Student: The target is an Aspergillus NAD(P)-binding domain-containing protein, possibly just one domain: MLIAVVPASPKTGQAAIRALLNSTQTTKPISVKGVYRDLARVSEEFLSNPHFQAVKGDVSDATSLDLTGVDAVLAITPPRYDGSDILACARTASENTRLAIQKSGSVKRLVLLSSMGAEHESGTVGFFSVHL

The starting binder is a nanobody, numbered sequentially: QVQLVETGGGLVQPGGSLRLSCAASGFTFSPYLMGWARQVPGKGLEWVSYIFKSGTIRYQDSVKGRFTISRDNAKSTVYLQMNSLKPEDTAVYYCATRHYDSSRGQIGRSWGQGTQVTVSS

Where do they meet?

Tutor: The nanobody's CDR loops cover target residues from L39 to K56, spanning helices, loops and strands. The structures and binding effects, however believable, are computed rather than measured.

Student: Tell me plainly whether the binder mutations Y32T/F52N/R109T help or harm predicted binding.

Tutor: They harm it greatly, leaving no reliable pose. Binder Y32 rested on target L47 and binder F52 on target E44, while R109 only grazed the target. Trading both rings for small polar groups may remove important packing.

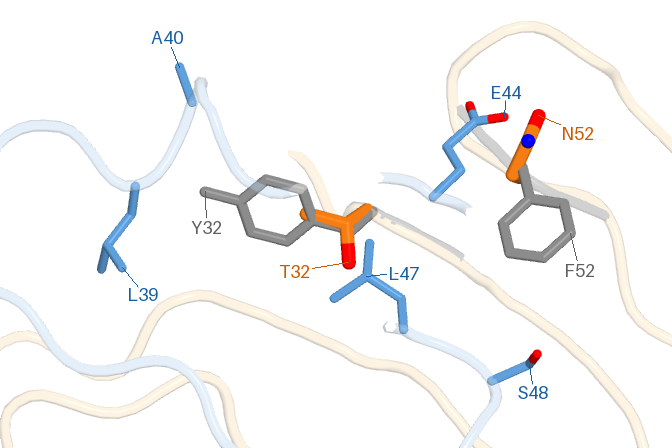
F52N and Y32T overlaid on the earlier pose near target E44 and L47, with old side chains gray, new ones orange and target residues blue. Here and below, any dashes link polar atoms that lie close in one sampled model; the description keeps to bonds found in a majority of the models.

Student: Your verdict on R98E: tighter, looser or the same predicted binding?

Tutor: Much looser, with no dependable pose. R98, in CDR3, hydrogen-bonded to the backbone of target L47 and F52. Arginine can donate to backbone carbonyls and glutamate cannot, which probably explains it.

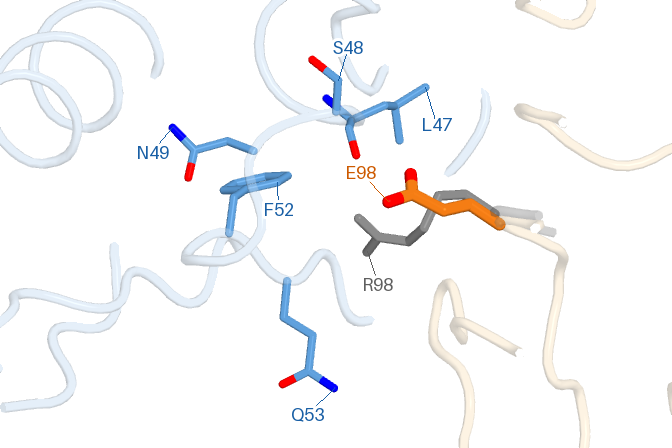
R98E beside target L47 and F52.

Student: True or false: compared with the running best, Y32P changes predicted binding very little.

Tutor: False; it improves, and this variant becomes the running best. The CDR1 proline only brushes target L47, but binder F52 now packs there. Removing the bulky tyrosine may let the loops settle closer.

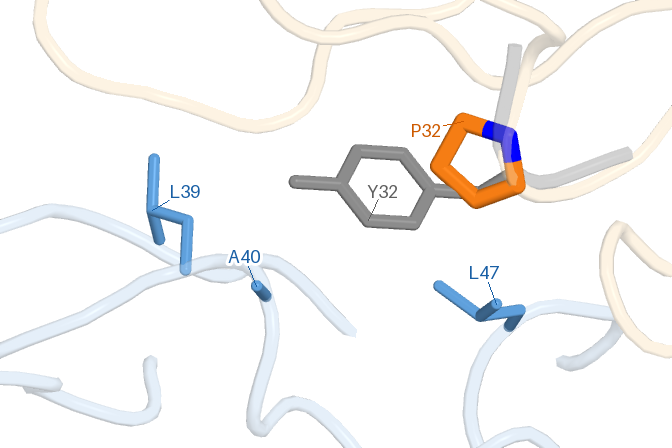
Y32P near target L47.

Student: Does P32M/K53N/I107F hurt predicted binding?

Tutor: Yes, badly; no convincing pose emerges. P32 and K53 made only glancing contact, but I107, in CDR3, nestled among target L39, V42, L47 and A54. Phenylalanine may be too large there, though the other mutations could contribute.

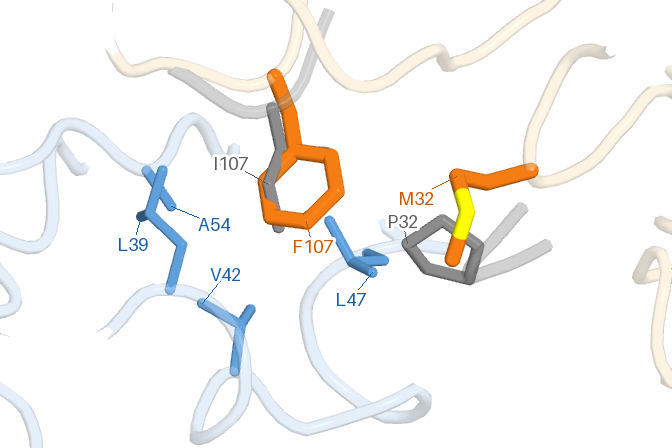
I107F and P32M with target L39, V42, L47 and A54.

Student: What consequence does K53T/S54D/R109F have for predicted binding?

Tutor: It becomes far weaker, and the pose is uncertain. Binder S54, in CDR2, hydrogen-bonded to target E44, which aspartate would probably repel. Phenylalanine also cannot reproduce R109's hydrogen bond to the backbone of target N49.

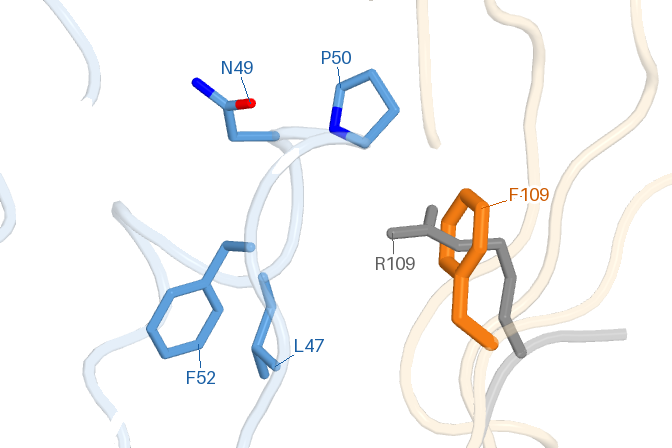
R109F near target N49 and P50.

Student: Is L33E/Y100H/R109Q expected to help or harm?

Tutor: Harm. Binder L33 packed against target L47 and S48, whereas glutamate merely skims L47. Histidine loses Y100's hold on target L39 and A40, and glutamine loses the bond to target N49. New contacts elsewhere apparently cannot compensate.

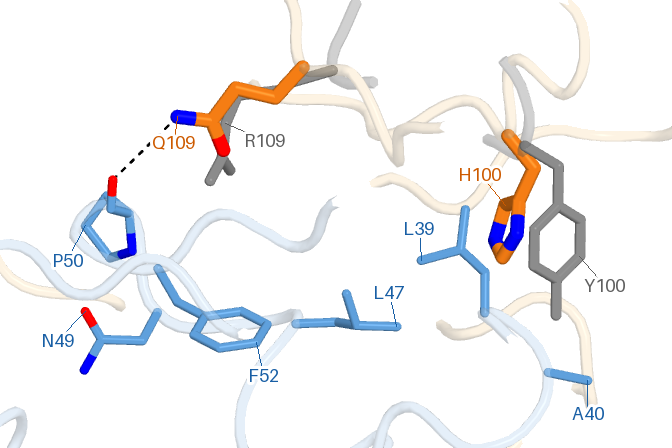
R109Q and Y100H with target L39, A40, N49 and P50.

Student: Is Y100V/G105N/G108L predicted to bind tighter, looser or the same?

Tutor: Looser. Valine scarcely reaches target L39, where tyrosine covered both L39 and A40, a plausible cause. N105 keeps glycine's backbone bond to target K56, and position 108 makes no lasting contact either way.

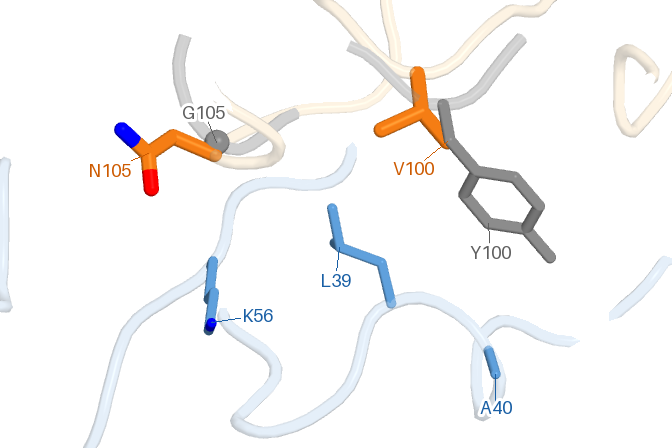
G105N and Y100V with target L39, A40 and K56.

Student: True or false: P31F/H99Y/G105N barely changes predicted binding.

Tutor: False; it improves, giving a new running best. N105 keeps the backbone bond to target K56 and now packs against it, while P32 settles onto target L47. Positions 31 and 99 have no steady target contact but could shape the loops, so the credit cannot be assigned.

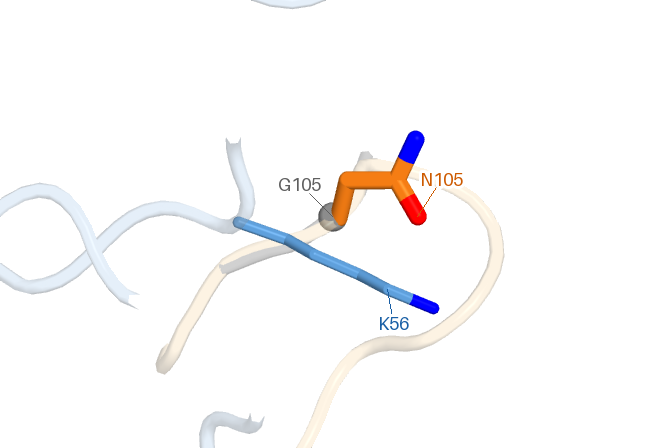
G105N beside target K56.

Student: Does Y50S/F52L/N105E hurt predicted binding?

Tutor: Yes, severely. Serine loses Y50's packing on target S48, and leucine keeps F52's contact with target E44 but not L47. E105 retains the contacts with target K56, so the lost CDR2 rings look likelier causes.

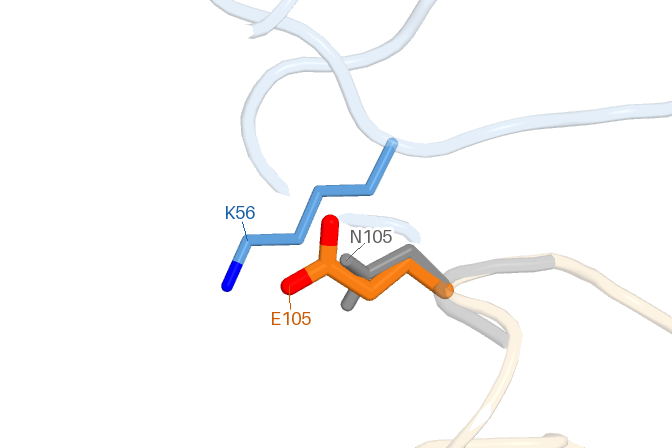
N105E beside target K56.

Student: What does L33I/S54A/R109I do to predicted binding?

Tutor: It becomes much weaker. Isoleucine at 33 reaches target L47 but not S48, alanine lacks the hydroxyl that bonded to target E44, and position 109 leaves target P50. Binder P32 and F52 also slip off target L47, suggesting a shifted fit despite new contacts elsewhere.

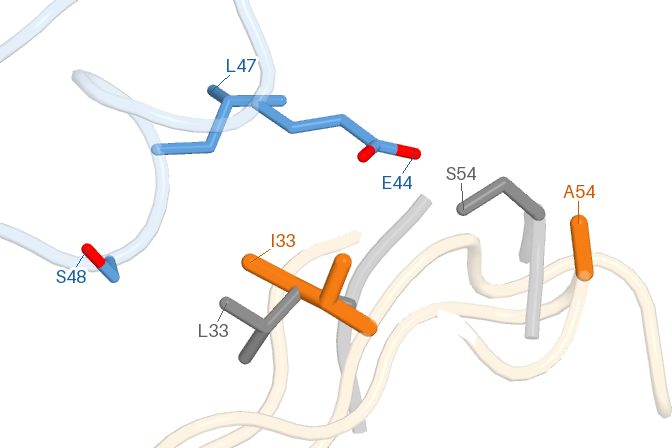
L33I and S54A with target E44, L47 and S48.

Student: Plainly, does N105F/I107Y help or harm in the predictions?

Tutor: It harms greatly, with no trustworthy pose. N105 lay against target K56, and I107 in the hydrophobic patch around target V42. A ring at 107 may again crowd that patch, but N105F could also be responsible.

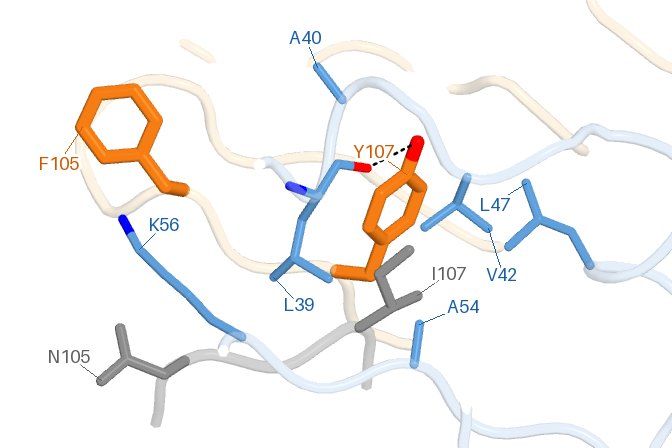
I107Y and N105F with target L39, V42, L47, A54 and K56.

Student: And the predicted verdict on F29S/S30G?

Tutor: Tighter, so this becomes the running best. Neither CDR1 position steadily touches the target before or after, and binder R109 even loses its packing on target P50. The contacts don't explain the gain; altered loop flexibility is one possibility.

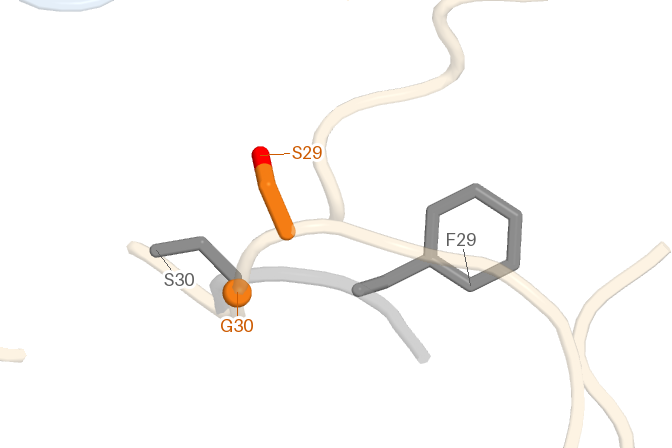
F29S and S30G, with the old binder overlaid on the new pose and no target residue close enough to draw.

Student: True or false: Y50G/I107T leaves predicted binding nearly unchanged.

Tutor: False; it deteriorates sharply. Glycine gives up target S48. Threonine keeps the backbone bond to target A54 and adds another hydrogen bond there, but loses target L39, V42 and L47. A polar group probably suits those greasy neighbours poorly, though Y50G may matter as much.

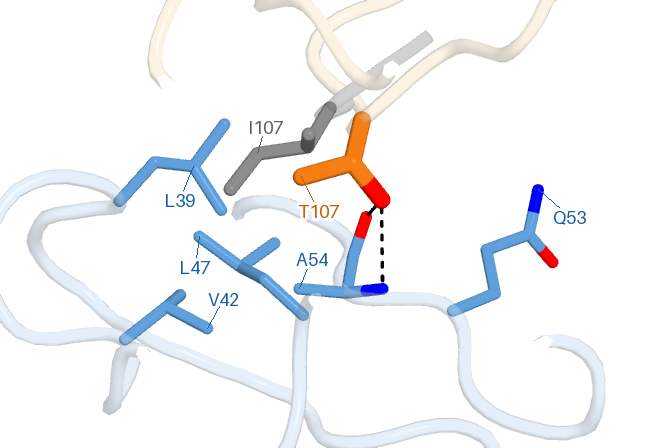
I107T with target L39, V42, L47 and A54.

Student: Is Y50E/F52R/N105Q expected to hurt binding?

Tutor: Yes, heavily, and no credible pose remains. Charged side chains replace the rings that packed on target S48, E44 and L47, and burying charge is costly. That seems more disruptive than lengthening the amide beside target K56.

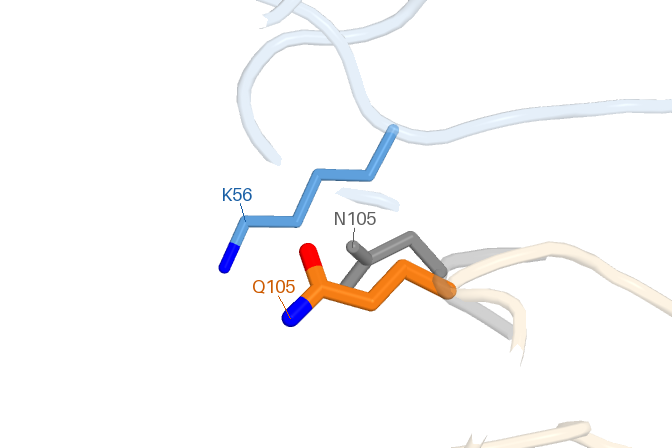
N105Q beside target K56.

Student: How does P32L/F52W/I107V affect predicted binding?

Tutor: It becomes weaker. Leucine, like proline, packs on target L47. Tryptophan gains target S48 and a bond to target E44's backbone, but leaves L47. The shorter valine retains only target A54. Thinner coverage of the hydrophobic patch may contribute.

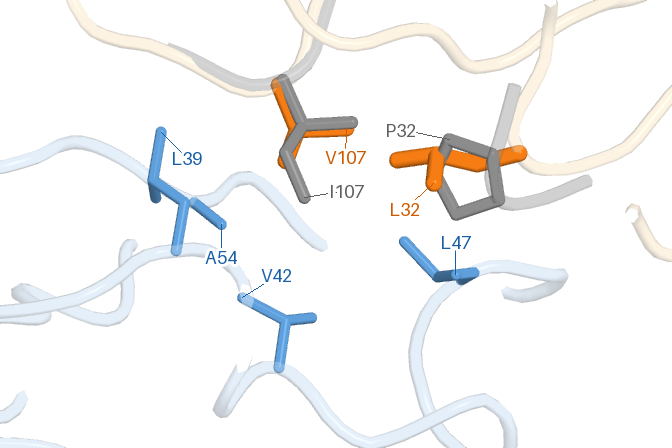
I107V and P32L with target L39, V42, L47 and A54.

Student: Does I107L help or harm predicted binding?

Tutor: Neither, really, so the running best keeps isoleucine. Leucine preserves the backbone bond and packing with target A54 but loses target L39, V42 and L47. Those contacts alone therefore cannot explain the outcomes at 107; similar size and hydrophobicity may suffice.

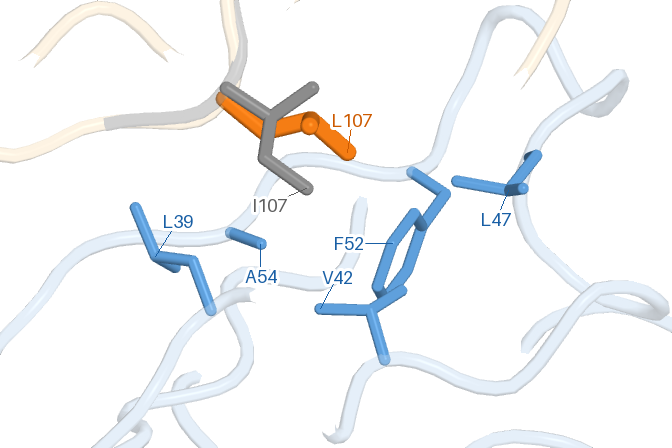
I107L with target L39, V42, L47 and A54.

Student: Tighter, looser or the same for Y50L/Y100N/Q106D, as modelled?

Tutor: Far looser. Leucine hardly reaches target S48, and asparagine loses target L39 and A40. D106 packs on target V55 as glutamine did, so the missing tyrosines are the likelier causes.

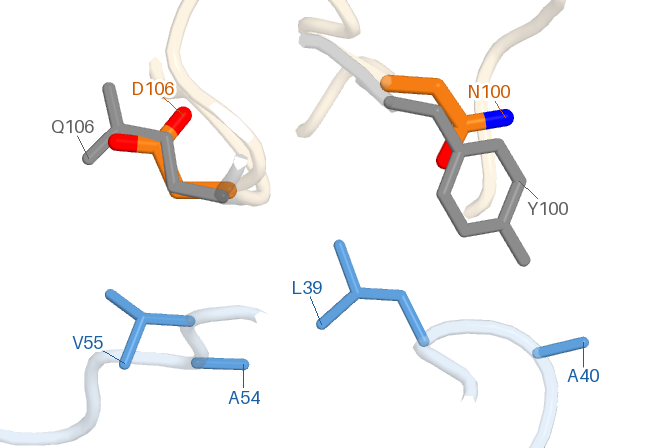
Q106D and Y100N with target L39, A40, A54 and V55.

Student: Which design is best overall?

Tutor: The one carrying F29S/S30G/P31F/Y32P/H99Y/G105N, which has a confidently modelled interface and is predicted to bind far better than the start: QVQLVETGGGLVQPGGSLRLSCAASGFTSGFPLMGWARQVPGKGLEWVSYIFKSGTIRYQDSVKGRFTISRDNAKSTVYLQMNSLKPEDTAVYYCATRYYDSSRNQIGRSWGQGTQVTVSS

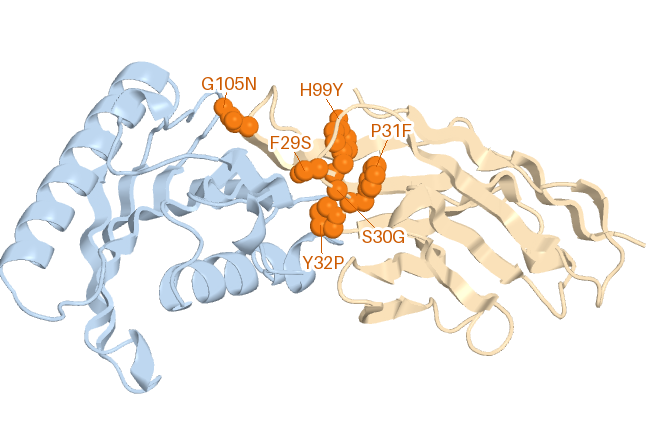
The final complex, target pale blue and binder pale orange, with side chains that differ from the start as orange spheres.

Student: So what does this target want from a binder?

Tutor: The predictions favor covering target L47 with binder P32, L33 and F52, and placing isoleucine or leucine at binder 107 beside the hydrophobic patch. They favor CDR3 backbone bonds from 107 and 105 to target A54 and K56, with asparagine suiting 105 and Q106 resting on target V55. Binder R98 supplies a donor for the target backbone, S54 a hydroxyl for target E44, and the Y50 and Y100 rings cover target S48 and L39 respectively.

They disfavor glutamate at binder 98. Less certainly, because those mutations came in groups, they disfavor rings or threonine at 107, an acid facing target E44, and smaller or charged replacements for the rings at binder 50, 52 and 100.